The starting design is a nanobody that rests mainly on CDR1 and CDR2 against its target, a bacterial dinitrogenase iron-molybdenum cofactor biosynthesis domain-containing protein. Structures are computed rather than measured, and each change in binding reflects a prediction model's assessment of that variant's interface.

Target: MSERRVRIVARDLFFRAKLEAIARAAGWTVSPSGPAAIAVVELAGKSSLELVAELAGSGVAVLAFGPHVEGELLRAARLRGAEVVPNSKVEARLKELLSEEQGTGRKL

Starting nanobody: QVQLVESGGGLVQPRGSLRLSCAASGFISRFINMSWYRQAPGKEREMVSTIFVYDGGTNYSDSVKGRFTISRDNAKNTVYLHMNSLKPEDTAVYYCNAKGGSGNPWGQGTQVTVSS

Structure prediction before any mutation:
Amino acid sequence: MSERRVRIVARDLFFRAKLEAIARAAGWTVSPSGPAAIAVVELAGKSSLELVAELAGSGVAVLAFGPHVEGELLRAARLRGAEVVPNSKVEARLKELLSEEQGTGRKL
Amino acid sequence: QVQLVESGGGLVQPRGSLRLSCAASGFISRFINMSWYRQAPGKEREMVSTIFVYDGGTNYSDSVKGRFTISRDNAKNTVYLHMNSLKPEDTAVYYCNAKGGSGNPWGQGTQVTVSS
Repeated sequence: MSERRVRIVARDLFFRAKLEAIARAAGWTVSPSGPAAIAVVELAGKSSLELVAELAGSGVAVLAFGPHVEGELLRAARLRGAEVVPNSKVEARLKELLSEEQGTGRKL
Repeated sequence: QVQLVESGGGLVQPRGSLRLSCAASGFISRFINMSWYRQAPGKEREMVSTIFVYDGGTNYSDSVKGRFTISRDNAKNTVYLHMNSLKPEDTAVYYCNAKGGSGNPWGQGTQVTVSS
């Protein structure tokens, strides 16, 4: 079941709600913790970078996102093995990552 | 499920060049990254190079930096490994891997042999 499981770690309730809705609409199970094929992580400081390193090091594919102006934070997450996108792109990117899993070829 | 097929391996002289290809049966944009790994006889599989699909960012192991280049062609759903200045130590089976989405596929590998 981890093969269609996405972990979403976001403190901003608006982003979390939107990202969870995207995942569920694509037919994925959402969990705040545990095994996952993809983890989506909001970047908000050292603890988020530590989480990125842990997830990527264990083989989880990590999509990290944060404010466009936080260049050092974004770069640090990339060095730890995450794909990094700005806040404005995270919804579209998650839709793209999950779209092949519908079996019918439809996008959400 | 997306399948990955490697090609381009072969026998080459030291300081020679090879280009490996990894063709995917589906869109590579569904993945976060694609990587080349290699495994020499009696050794553990090791990462060689990774490309992040979204922005094209790359990472290399220290043993191949400056000699190998990873690239992608999104329209062809293919990732390449351009290998230059090959050494006998580069002899291995090279595997393609993709991460992101369900199922993190591996190719079956292509043999690269560097001999004098």

Numbering is sequential along each chain. CDR1 hydrogen-bonds to a helical part of the target at Arg93 and Glu96, CDR2 lies between the target's Arg78 and Arg93, and CDR3 reaches its Trp28. This design is the first incumbent, the best so far, on which replacements are made.

The first design changes serine 29 to glycine in CDR1 and aspartate 55 to isoleucine in CDR2. Ser29 hydrogen-bonds to the target's Arg93 and Glu96, and Asp55 forms a salt bridge with its Arg78. Predicted binding is sharply reduced. No reliable pose emerges, possibly because isoleucine cannot pair with the arginine's charge.

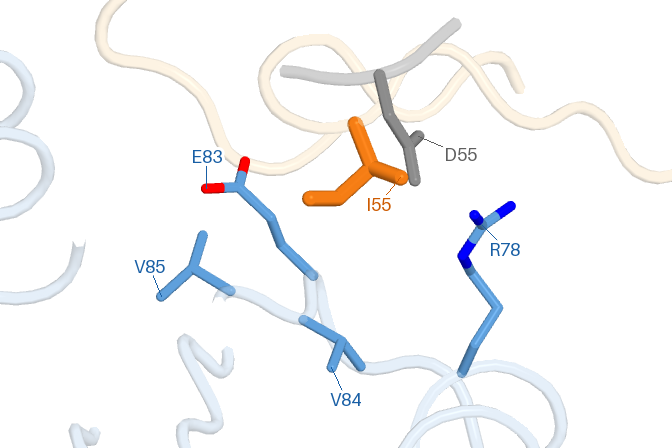
Aspartate 55 to isoleucine, overlaid on the earlier pose near Arg78 and Glu83, with the old side chain gray, the new one orange and target residues blue. These views use one predicted model apiece and draw its polar contacts as dashes; some don't hold up in repeat predictions, and the text doesn't count them.

Phenylalanine 27 to leucine alters a CDR1 residue with no stable target contact. Predicted binding is essentially unchanged, and the incumbent stays. Leucine finds no lasting partner either.

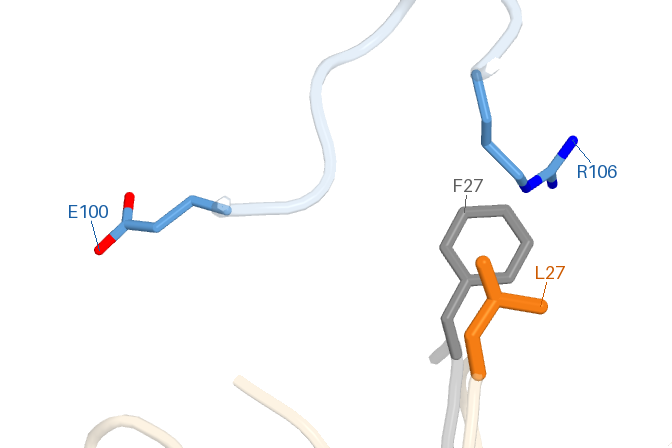
Phenylalanine 27 to leucine, with the target's Glu100 and Arg106.

Next, isoleucine 32 to proline in CDR1 accompanies glycine 57 to alanine in CDR2. Ile32 packs against the target's Ala61, Val62, Leu63, Glu83 and Leu97, while Gly57 grazes its Arg78. The calculation strongly disfavors the pair. The binder's placement becomes uncertain; proline may fit this largely hydrophobic patch poorly, though alanine could contribute.

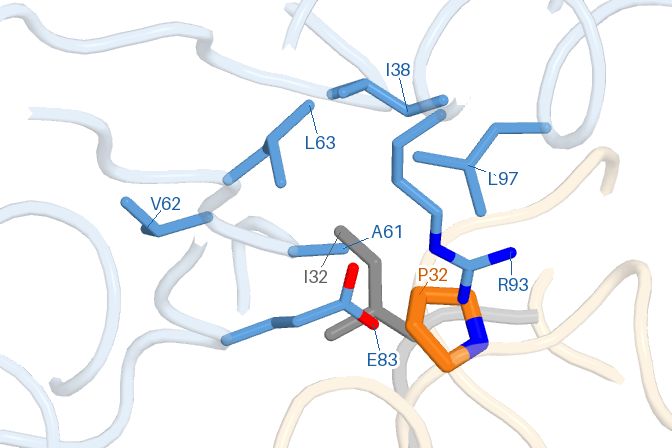
Isoleucine 32 to proline, overlaid on the earlier pose near the target's Ala61, Val62 and Leu97.

Another design combines phenylalanine 52 to tyrosine in CDR2 with serine 102 to asparagine in CDR3. Phe52 lies against the target's Arg78, Gly81, Ala82 and Glu83, and Ser102 against its Trp28. Computed binding goes down. Tyr52 retains only Arg78, and Asn102 trades Trp28 for a faint contact with the target's Arg4, so either loss of packing could be responsible.

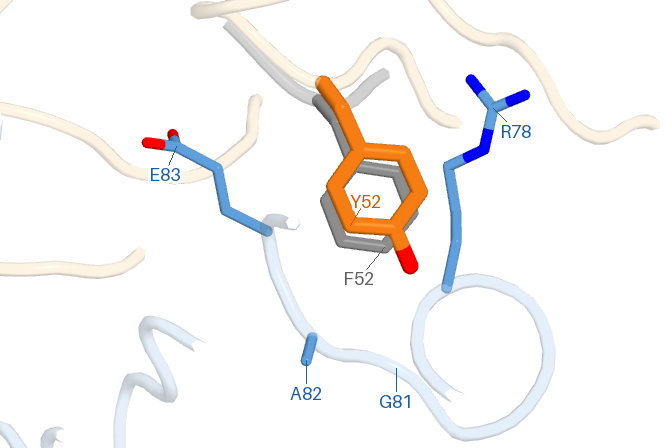
Phenylalanine 52 to tyrosine, with the target's Arg78, Gly81, Ala82 and Glu83.

Phenylalanine 52 to leucine changes that same CDR2 contact alone. Predicted binding is reduced, and no dependable pose is found. A flat, nonpolar ring probably covers the target's Gly81 and Ala82 better than a branched chain does.

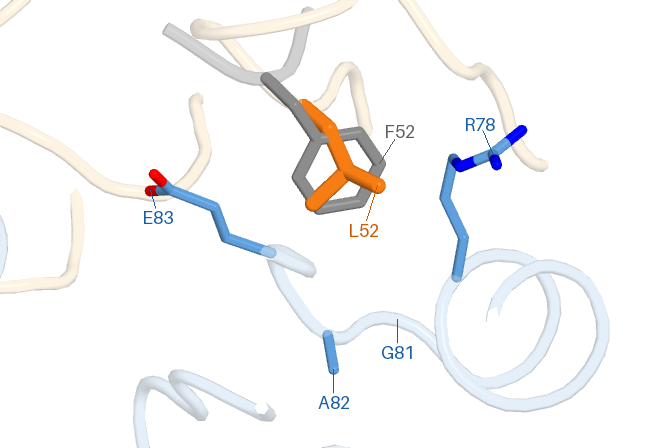
Phenylalanine 52 to leucine, beside the target's Arg78, Gly81, Ala82 and Glu83.

Isoleucine 32 to valine comes with tyrosine 54 to glutamine. Ile32 occupies the hydrophobic patch, and Tyr54 in CDR2 rests on the target's Glu83, Val85 and Arg93. Computed binding goes down steeply. The complex has no settled arrangement, plausibly because both replacements remove packing surface.

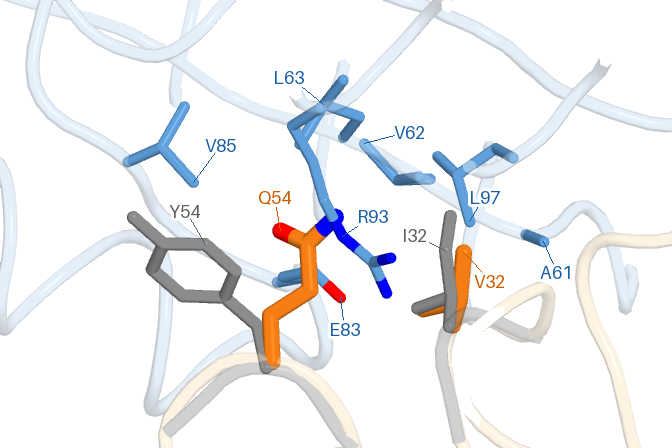
Isoleucine 32 to valine and tyrosine 54 to glutamine, overlaid on the earlier pose near the target's Ala61, Glu83, Val85 and Leu97.

The next design takes asparagine 33 to glutamine in CDR1 and glycine 101 to valine in CDR3. Asn33 has no consistent partner, while Gly101 brushes the target's Glu3, Trp28, Ala37, Ile38 and Leu97. The calculation favors this design, which becomes the incumbent. Val101 packs against the target's Trp28, Ile38, Leu97 and Leu98, and Gln33 just reaches its Gly81. The binder's Tyr54 gains a backbone hydrogen bond to Glu83 and contact with Lys89, its Lys99 bonds to the backbone of Ala56, and its Ile32 loses Leu63. Filling a hydrophobic hollow with valine is a likely explanation, although neither replacement is tested alone.

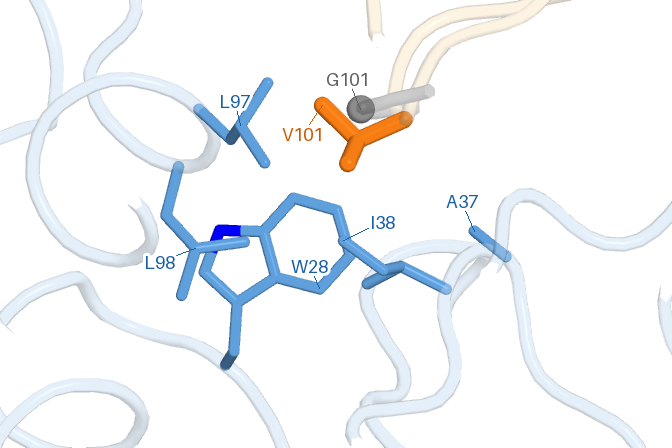
Glycine 101 to valine, among the target's Trp28, Ile38, Leu97 and Leu98.

Serine 29 to tyrosine is then paired with aspartate 55 to tryptophan. Ser29 has a backbone hydrogen bond to the target's Arg93, and Asp55 still pairs with its Arg78. Predicted binding is greatly reduced. No convincing pose remains, which may reflect the missing carboxylate, the added bulk or both.

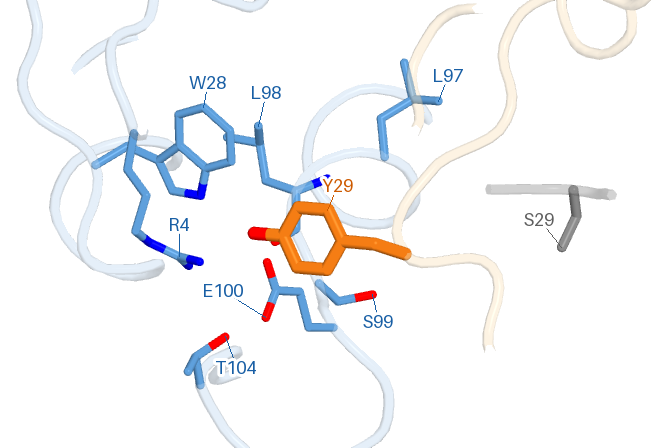
Serine 29 to tyrosine, overlaid on the earlier pose near the target's Trp28, Leu97 and Glu100.

Isoleucine 28 to threonine replaces a CDR1 residue that makes no regular contact with the target. Predicted binding is improved, and Thr28 is carried forward. It makes no regular contact either, so the contacts leave the gain unexplained.

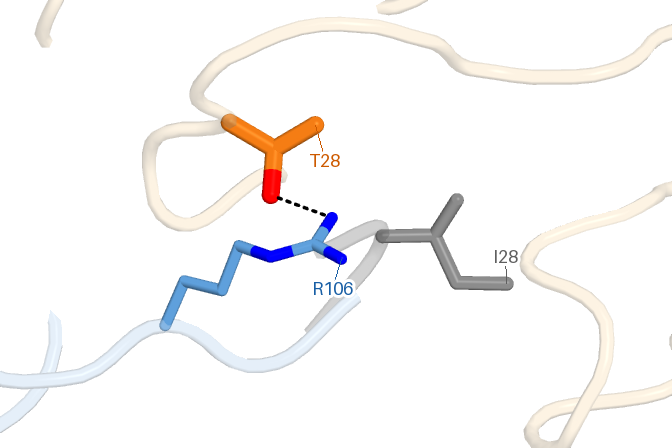
Isoleucine 28 to threonine, with the old binder overlaid on the new pose near the target's Arg106.

In CDR3, glycine 100 to aspartate joins valine 101 to isoleucine. Gly100 skims the target's Ala37 and Ala61, and Val101 now sits against its Trp28, Ile38 and Leu97. Computed binding goes down by a wide margin. Asp100 only brushes the target's Gln102, and Ile101 touches Trp28, Leu97 and Leu98 but not Ile38. The binder also loses the backbone hydrogen bonds from Phe31 to Arg93 and Tyr54 to Glu83, and Ile32's contact with Val62. Extra charge or bulk in this nonpolar spot may shift the whole binder.

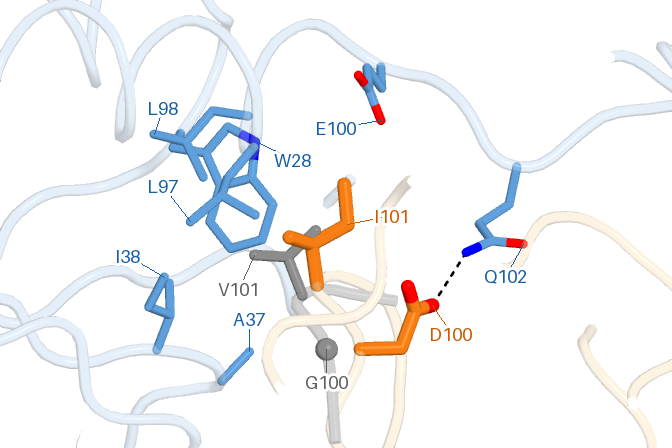
Glycine 100 to aspartate and valine 101 to isoleucine, near the target's Trp28, Ile38, Leu97 and Gln102.

Arginine 30 to glutamate in CDR1 is tried with tyrosine 54 to tryptophan. Arg30 bonds to the backbone of the target's Glu96 and lies along Glu96, Leu97 and Glu100; Tyr54 spans its Glu83, Val85, Lys89 and Arg93. This combination is heavily disfavored by the calculation and yields no trustworthy pose. The target's glutamates could repel Glu30, and tryptophan may be too broad for the tyrosine's site.

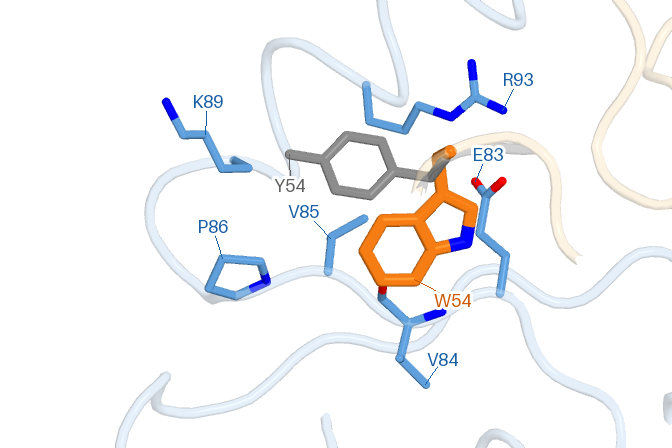
Tyrosine 54 to tryptophan, overlaid on the earlier pose near the target's Glu83, Val85, Lys89 and Arg93.

Serine 29 to glycine returns, together with arginine 30 to glycine. Ser29 by now only grazes the target's Lys107, while Arg30 holds its contacts with Glu96, Leu97 and Glu100. Computed binding goes up, and both glycines enter the incumbent. Each lightly touches the target's Leu97 and Glu100, with Gly29 also skimming Glu96, Gly105 and Arg106. A trimmer, more flexible loop may settle more easily here. The result also casts suspicion on Ile55 in the first design, though the background differs.

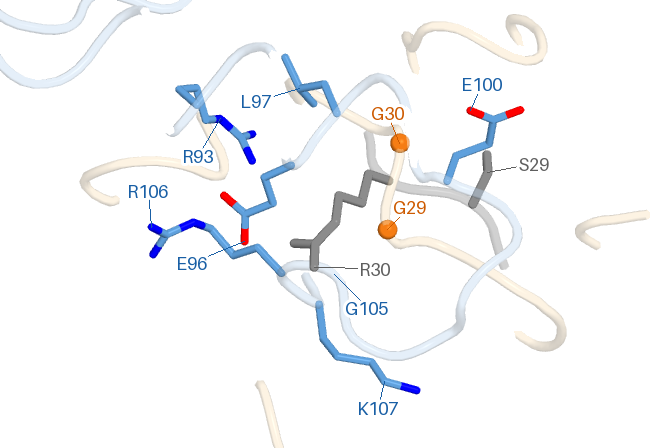
Serine 29 to glycine and arginine 30 to glycine, near the target's Glu96, Leu97, Glu100 and Arg106.

Isoleucine 32 to phenylalanine and methionine 34 to alanine both fall in CDR1. Ile32 contacts the target's Ala61, Val62, Glu83 and Leu97, and Met34 its terminal Leu108. Predicted binding is much reduced, with no well-defined pose. The ring may crowd the patch, while alanine may give up packing on Leu108 or within the nanobody.

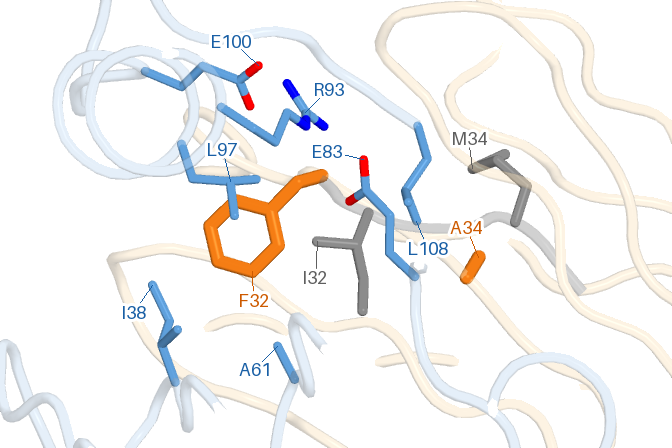
Isoleucine 32 to phenylalanine and methionine 34 to alanine, with the target's Ala61, Glu83, Leu97 and Leu108.

Tyrosine 54 to leucine is made alone, where the tyrosine has a backbone hydrogen bond to the target's Glu83 and packs from there to Arg93. The calculation disfavors it. Leu54 keeps its packing on Glu83 and Arg93 but loses Val85, Lys89 and the hydrogen bond. The binder's Phe31 also loses its bond to Arg93, and its Val53 leaves Arg106. Tyrosine's size and shape seem to support neighboring contacts as well as its own.

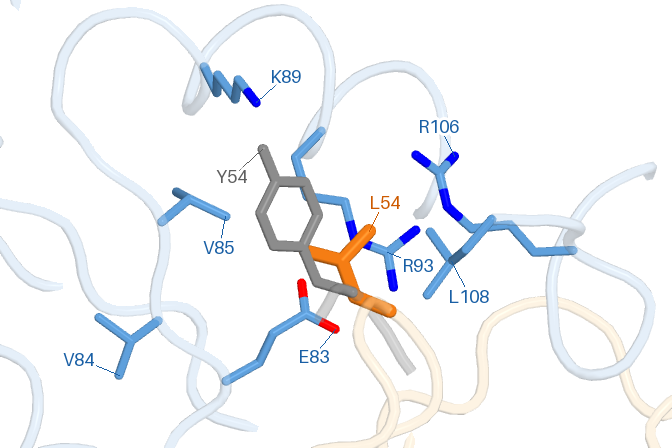
Tyrosine 54 to leucine, with the target's Glu83, Val85, Lys89 and Arg93.

Phenylalanine 27 to asparagine is combined with valine 101 to tyrosine. Phe27 now brushes the target's Glu101 and Gln102, and Val101 fills the hollow by its Trp28, Ile38 and Leu97. Computed binding goes down sharply. The pose is unresolved; tyrosine may overfill the hollow, though Asn27 could also disturb CDR1.

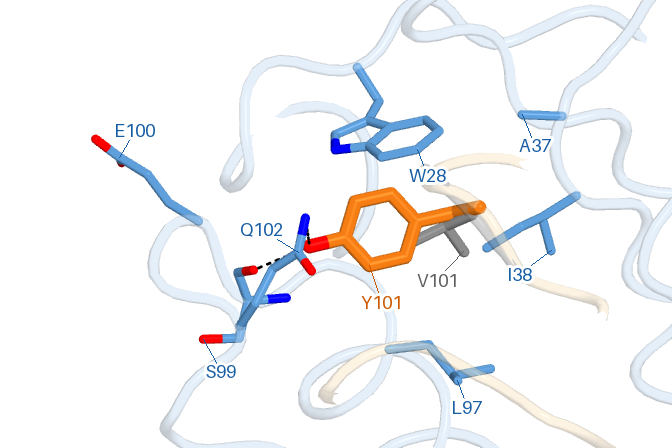
Valine 101 to tyrosine, near the target's Trp28, Ile38 and Leu97.

Glycine 29 to glutamate and glycine 30 to serine alter the residues that skim the target around Leu97 and Glu100. Predicted binding is reduced. Glu29 lightly touches the target's Arg93, Glu96, Leu97 and Ser99, and Ser30 only Leu97, while the binder's Met34 and Val53 lose Leu108 and Arg106. Added side chains, one acidic, may unsettle the loop and the target's nearby tail.

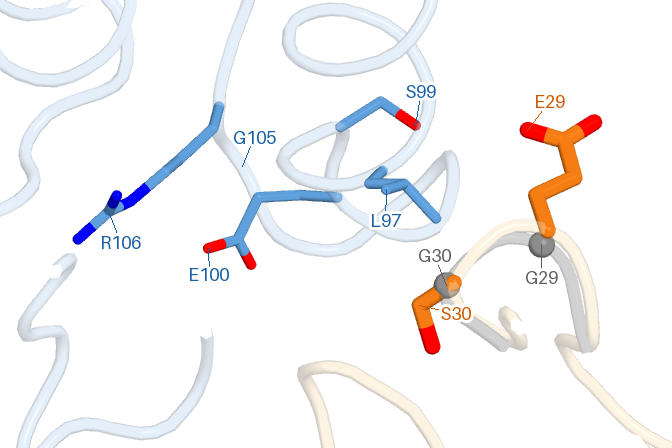
Glycine 29 to glutamate and glycine 30 to serine, near the target's Leu97, Ser99, Glu100 and Arg106.

The best design overall carries Thr28, Gly29, Gly30, Gln33 and Val101. Its predicted binding is greatly improved over the start, and its interface is modelled with confidence.

Final nanobody: QVQLVESGGGLVQPRGSLRLSCAASGFTGGFIQMSWYRQAPGKEREMVSTIFVYDGGTNYSDSVKGRFTISRDNAKNTVYLHMNSLKPEDTAVYYCNAKGVSGNPWGQGTQVTVSS

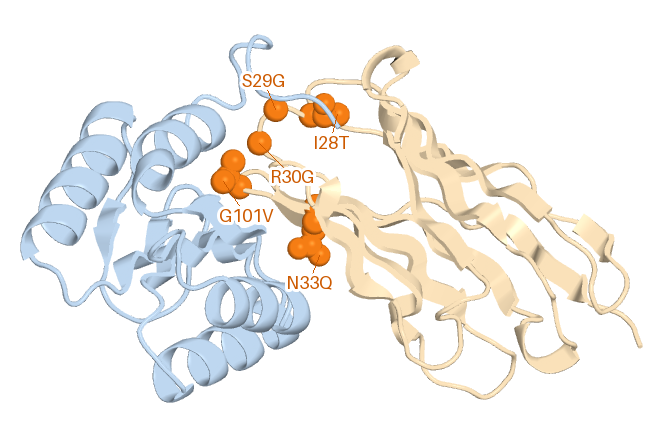
The final complex, with the target pale blue, the binder pale orange and side chains that differ from the start as orange spheres.

The predictions favor a binder that meets the target's hydrophobic surface with modest branched side chains: Ile32 against Ala61, Val62 and Leu97, and Val101 against Trp28, Ile38 and Leu97. In CDR2 they favor phenylalanine at 52 over the target's Gly81 and Ala82, tyrosine at 54 between its Glu83 and Arg93, and aspartate at 55 opposite its Arg78. Threonine at binder position 28 and glycines at 29 and 30 are also preferred. Supporting hydrogen bonds run from the binder's Phe31 backbone to Arg93, and from its Asn59, Lys99 and Asn104 to the target's backbone.

The clearest things to avoid are leucine at binder positions 52 and 54, each disfavored on its own. Paired replacements give less certain warnings against acidic residues at 29, 30 or 100, larger side chains at 101, and giving up Ile32 or the Asp55 salt bridge.